Biochemist: The target is a TPR_REGION domain-containing protein from Digenea.

Target sequence: RAAFYQNRAAAKENQRQYESAIEDCSLALSLTPHYLKALNRRAHLYEKLKKWDECLLDMTACCIFEKFKNADNIVFMDQVLKTIGQLKAQEERSKLLHELPSASFIRNYLR

Starting antibody Fv, numbered sequentially along each chain: VH: EVQLVESGGGLVQPGGSLRLSCAASGFTLNDYVMHWVRQSPGKGLEWVARIIPKYGNTRYADSVKGRFTISADTSKNTAYLQMNSLRAEDTAIYYCSRAYNTSRKGMGYWGQGTLVTVSS VL: DIQMTQSPILLSASVGDRVTITCRASQDIDDYLAWYQQRTNGSPRLLIYSTDDLASGVPSRFSGSRSGTDFTLTISSLQPEDIADYYCQQRYGSSGTFGAGTKVEIK

Structural biologist: Every structure and outcome here is a computed prediction, with no binding measurements behind it.

Biochemist: What does heavy-chain V33Y/K105M do? V33 in CDR-H1 rests against target V75, while K105 in CDR-H3 has no lasting contact.

Structural biologist: The variant is predicted to bind much more weakly and has no reliable pose. Tyrosine may be too bulky for position 33, but the two changes cannot be separated.

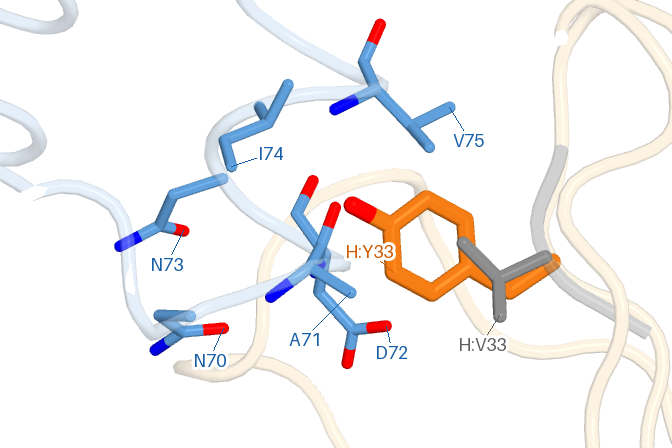
Heavy-chain V33Y on the earlier pose near target A71, D72 and V75, with old side chains gray, new ones orange and target residues blue. These views use one predicted model apiece and draw its polar contacts as dashes; the text follows the consensus of the predictions, so the two can differ.

Biochemist: And heavy-chain Y32P with light-chain D31G? Y32 grazes target V75 and Q79, and D31 lies against target K37.

Structural biologist: Predicted binding is weaker, and the pose is uncertain. Proline could distort CDR-H1, and glycine removes an acid beside a lysine.

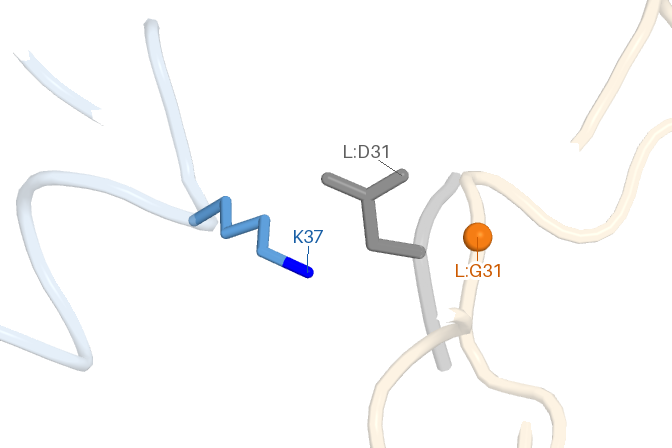
Light-chain D31G on the earlier pose, beside target K37.

Biochemist: What about heavy-chain N101Y with light-chain D53Q? N101 touches target F76, hydrogen-bonds to it backbone to backbone, and also bonds to target Q79. D53 forms a salt bridge with target R41.

Structural biologist: Predicted binding is far weaker, with no dependable placement. Glutamine cannot keep the salt bridge, and tyrosine may crowd CDR-H3.

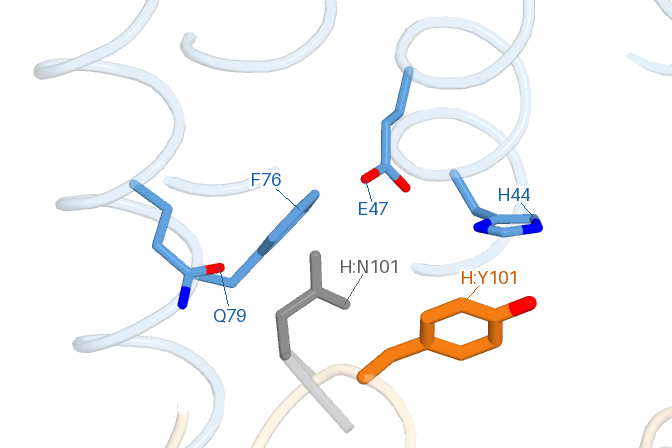
Heavy-chain N101Y on the earlier pose, near target H44, E47, F76 and Q79.

Biochemist: How does heavy-chain V33K/T102L fare? These residues sit against target V75 and F76, respectively.

Structural biologist: It is predicted to bind much more weakly, again without a settled pose. Burying a charge beside a valine could be costly, so leucine may not be at fault.

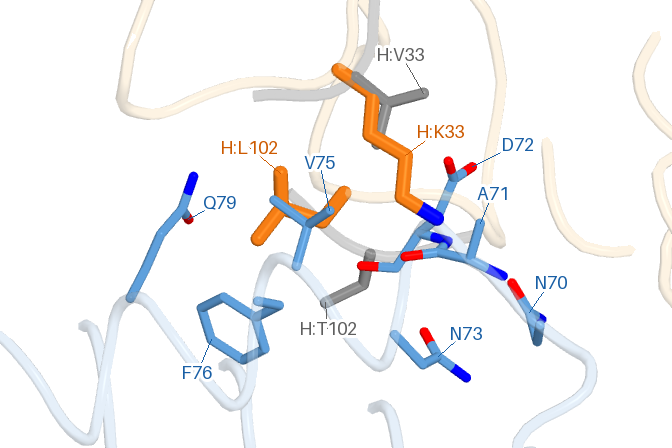
Heavy-chain V33K/T102L on the earlier pose, near target D72, V75 and F76.

Biochemist: What of heavy-chain A99I with light-chain D53E? A99 in CDR-H3 only brushes target D72, and D53 pairs with target R41.

Structural biologist: This variant is predicted to bind much more tightly and becomes the incumbent. I99 packs against D72, while E53 keeps the R41 bridge and reaches target K37. The pose shifts: heavy-chain V33 meets target A71 and D72, heavy-chain T102 gains a backbone hydrogen bond to target H44, and heavy-chain N101 stops packing against target F76. Better filling and longer reach may both contribute.

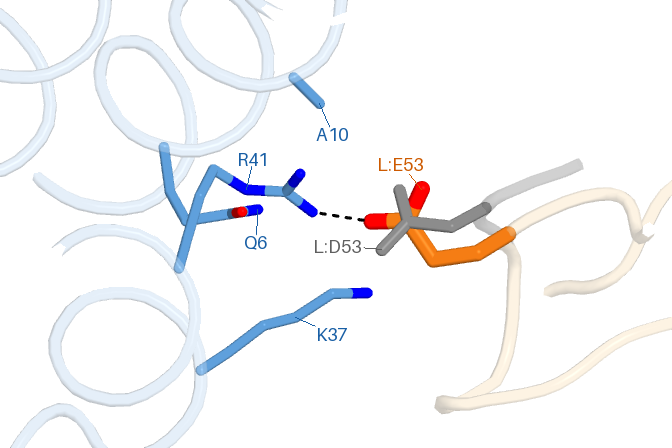
Light-chain D53E near target K37 and R41.

Biochemist: From there, what about heavy-chain I99F with light-chain D30R? I99 contacts target D72, and D30 contacts target L36.

Structural biologist: Predicted binding is much weaker, and no clear pose emerges. The ring may overfill position 99, and arginine brings positive charge near target K37.

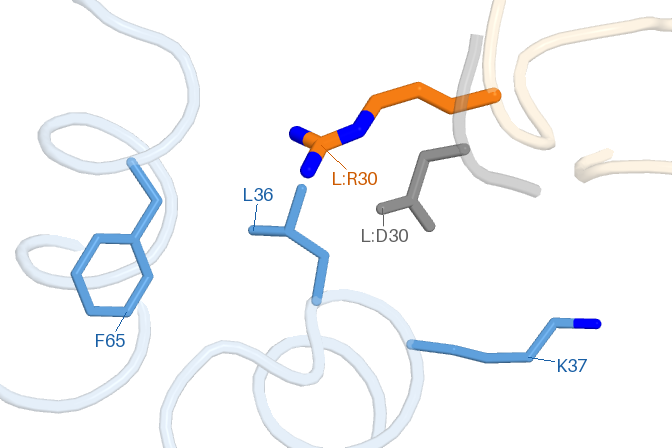
Light-chain D30R near target L36, K37 and F65.

Biochemist: And heavy-chain R50N with light-chain R91S? R50 skims target A71, while R91 in CDR-L3 forms a salt bridge with target D72.

Structural biologist: The pair is predicted to bind far more weakly. N50 makes no lasting contact, and S91 has a backbone hydrogen bond to target N70 instead of the bridge. Heavy-chain T102 also loses target H44. Leaving D72 without its charge partner is a plausible cause.

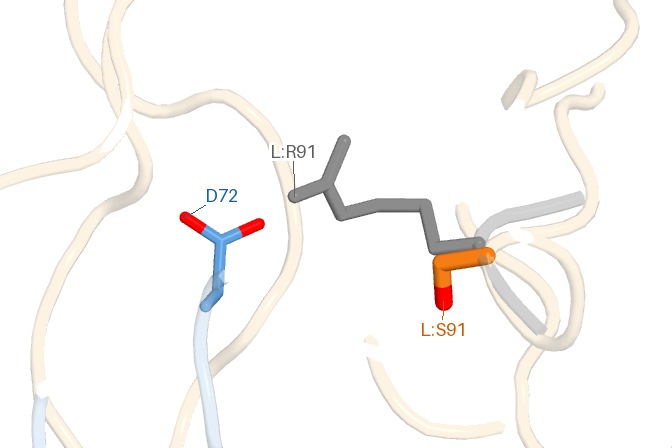
Light-chain R91S beside target D72.

Biochemist: What happens with heavy-chain D31N/Y32E? D31 has a backbone hydrogen bond to target Q79, and Y32 lightly touches target V75.

Structural biologist: Predicted binding is far weaker, with the pose unresolved. Those modest contacts hardly explain it, though the aromatic ring may support the loop.

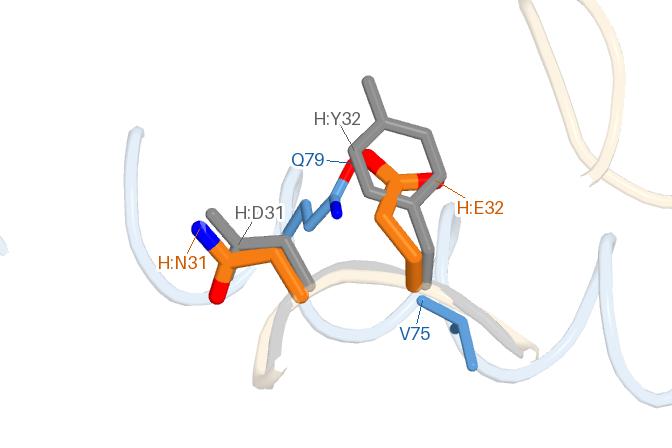
Heavy-chain D31N/Y32E on the earlier pose, near target V75 and Q79.

Biochemist: How about heavy-chain T102P/K105P? T102 has its backbone bond to target H44 and touches target F76. K105 now hydrogen-bonds to target N40, H44 and N73 and lies against target D72.

Structural biologist: Predicted binding is stronger, making this the incumbent. P102 keeps the threonine's contacts, while P105 gives up the lysine's. The contacts don't explain the gain; perhaps proline stiffens CDR-H3 in a useful shape.

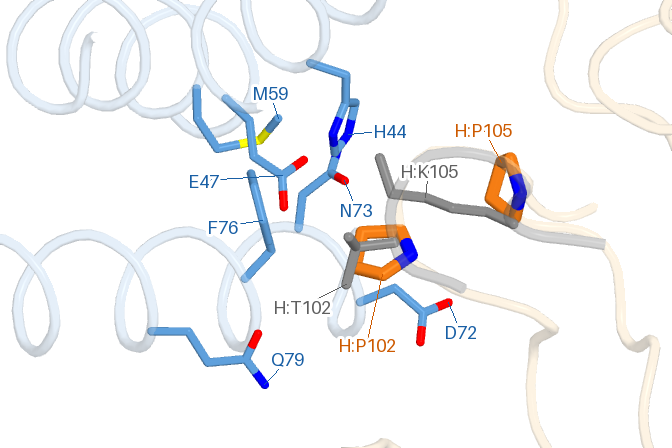
Heavy-chain T102P/K105P near target H44, D72, N73 and F76.

Biochemist: And heavy-chain D31Y with light-chain S94R? D31 bonds through the backbone to target Q79, and S94 grazes target K69.

Structural biologist: The variant is predicted to bind more weakly. Y31 merely packs against Q79, and R94 against K69, where like charges may repel. Hydrogen bonds from heavy-chain P102 to target H44 and from light-chain Y32 to target N40 also disappear.

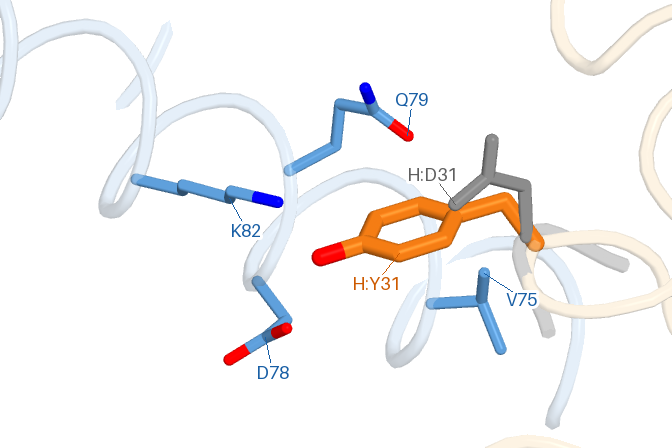
Heavy-chain D31Y near target V75, D78, Q79 and K82.

Biochemist: What does heavy-chain V33I/K54S do? V33 nestles against target A71 and D72, and K54 in CDR-H2 forms a salt bridge with target D78.

Structural biologist: Predicted binding is much weaker. I33 adds target V75, but S54 loses the bridge. Heavy-chain I52 moves from target A71 to V75, and the backbone bond to target H44 goes. The extra packing apparently cannot offset these losses.

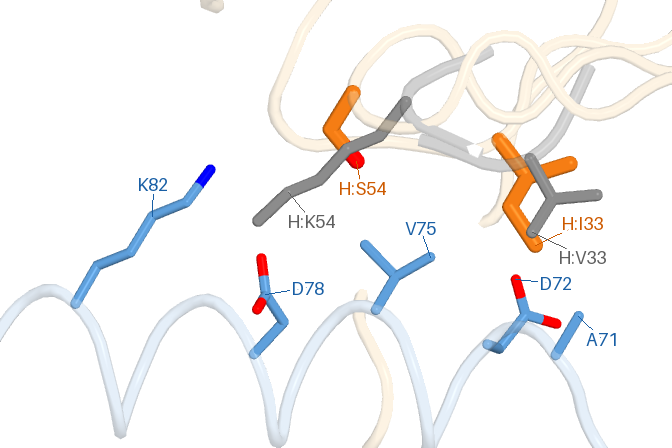
Heavy-chain V33I/K54S near target A71, D72, V75, D78 and K82.

Biochemist: What about heavy-chain I99V/P102N? I99 leans on target D72, while P102 touches target F76 and bonds to target H44.

Structural biologist: It is predicted to bind far more weakly. V99 scarcely reaches D72, and heavy-chain V33 loses that contact. N102 keeps F76 but trades the H44 bond for one to target Q79. Valine may underfill the space, and asparagine may be too polar.

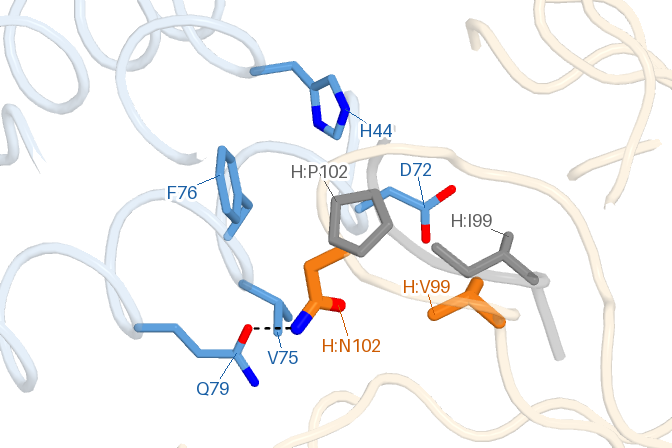
Heavy-chain I99V/P102N near target H44, D72, F76 and Q79.

Biochemist: And heavy-chain I52W with light-chain D31Y? I52 contacts target A71, and D31 contacts target K37.

Structural biologist: Predicted binding is far weaker. W52 spreads over target I74, V75 and D78, and Y31 over target L36, K37 and N40. However, heavy-chain V33 loses target A71 and D72, and light-chain Y32 its bond to N40. The large rings probably displace their neighbours.

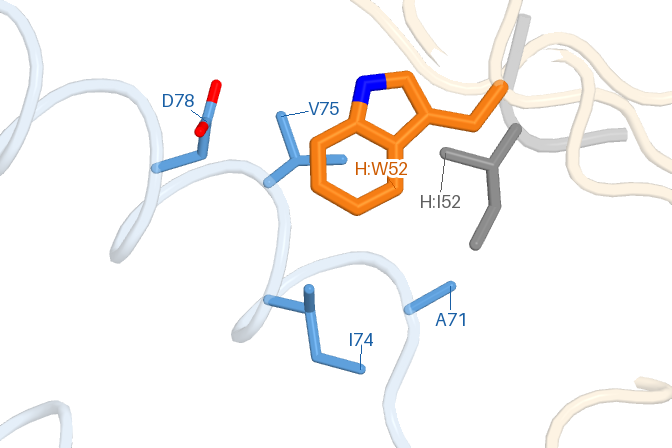
Heavy-chain I52W near target A71, I74, V75 and D78.

Biochemist: How does heavy-chain P102F with light-chain S94E fare? P102 contacts target H44 and F76, and S94 just reaches target K69.

Structural biologist: This one is predicted to bind more tightly and becomes the incumbent. F102 keeps the H44 backbone bond and packs against target D72, V75, F76 and Q79, while E94 settles against K69. The ring probably suits that partly hydrophobic patch, and the acid complements the lysine, but neither change is isolated.

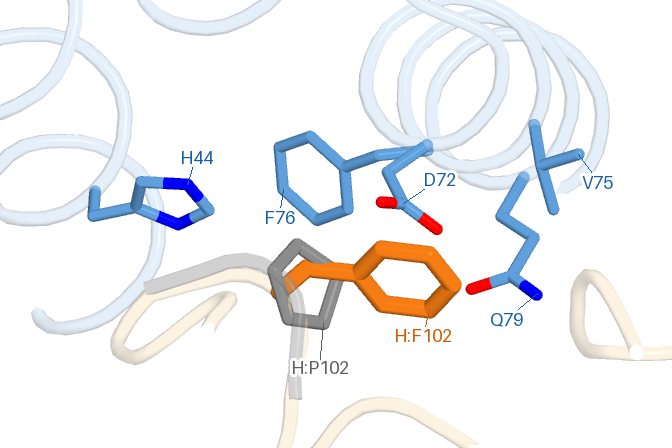
Heavy-chain P102F near target H44, D72, V75, F76 and Q79.

Biochemist: What of heavy-chain I99A with light-chain E53D, restoring both starting residues? I99 touches target D72, and E53 packs against target K37 while forming salt bridges with it and R41.

Structural biologist: Predicted binding is weaker. A99 loses its contact, and D53 keeps the bridges without the packing. Heavy-chain D31 gains a bridge to target K82, but heavy-chain F102 loses its bond to target H44. The longer pair seems to seat the Fv better.

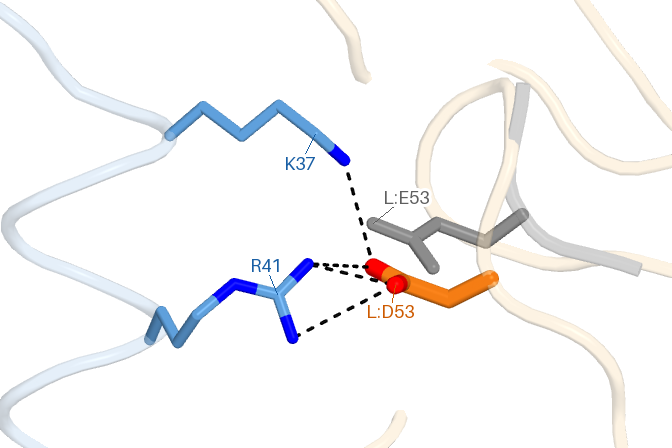
Light-chain E53D beside target K37 and R41.

Biochemist: And heavy-chain S103L with light-chain D30K? S103 sits against target H44, and D30 against target L36.

Structural biologist: The variant is predicted to bind more weakly. Both new residues keep the same partners, so contacts offer no explanation. As with arginine at light-chain 30, positive charge near target K37 may be unfavorable.

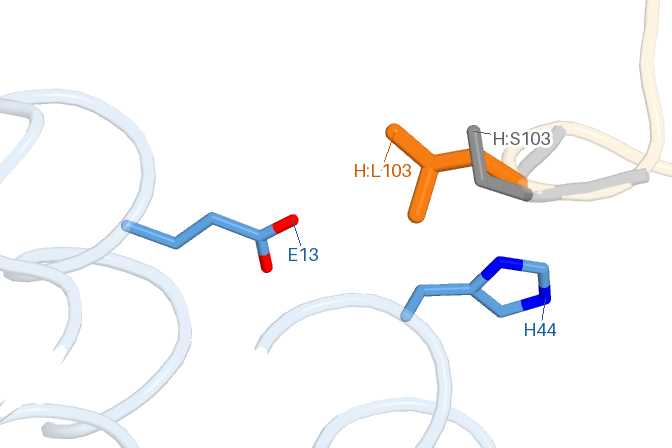
Heavy-chain S103L near target E13 and H44.

Biochemist: Which design comes out best overall?

Structural biologist: The incumbent, carrying heavy-chain A99I/T102F/K105P and light-chain D53E/S94E. It is predicted to bind much more tightly than the start, with a confidently modelled interface.

Final sequence: VH: EVQLVESGGGLVQPGGSLRLSCAASGFTLNDYVMHWVRQSPGKGLEWVARIIPKYGNTRYADSVKGRFTISADTSKNTAYLQMNSLRAEDTAIYYCSRIYNFSRPGMGYWGQGTLVTVSS VL: DIQMTQSPILLSASVGDRVTITCRASQDIDDYLAWYQQRTNGSPRLLIYSTDELASGVPSRFSGSRSGTDFTLTISSLQPEDIADYYCQQRYGESGTFGAGTKVEIK

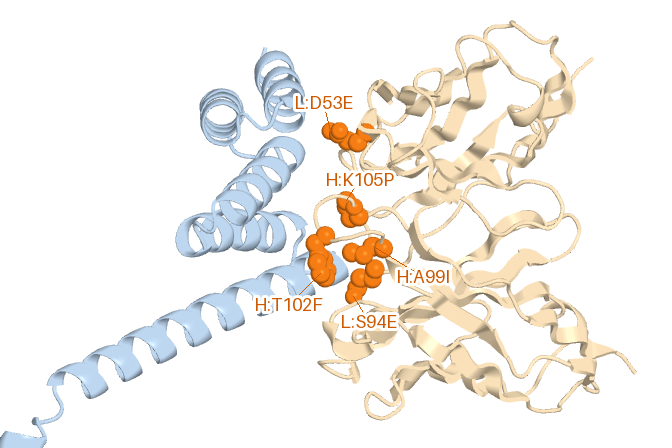
The final complex, with the target pale blue, the binder pale orange and side chains that differ from the start as orange spheres.

Biochemist: So what does this target want from a binder?

Structural biologist: The predictions favor fitted hydrophobic packing along the target helix from A71 to Q79: valine at heavy-chain 33, isoleucine at 52 and 99, and phenylalanine at 102, with its backbone bond to target H44. Proline at heavy-chain 105 may support that loop.

They also favor complementary charges. Light-chain D31, D52 and E53 face the target's K37 and R41 patch, and light-chain E94 meets target K69. Light-chain R91 and heavy-chain K54 pair with target D72 and D78. Hydrogen bonds join light-chain Y32 to target N40 and E66, and heavy-chain D31 and Y55 to target Q79 and D78, respectively.

Because the changes came in pairs, each preference is an inference. The predictions argue against extra bulk at heavy-chain 33 and 52, a ring or a smaller residue at heavy-chain 99, positive charge at light-chain 30 or 94, and giving up salt bridges simply to gain packing.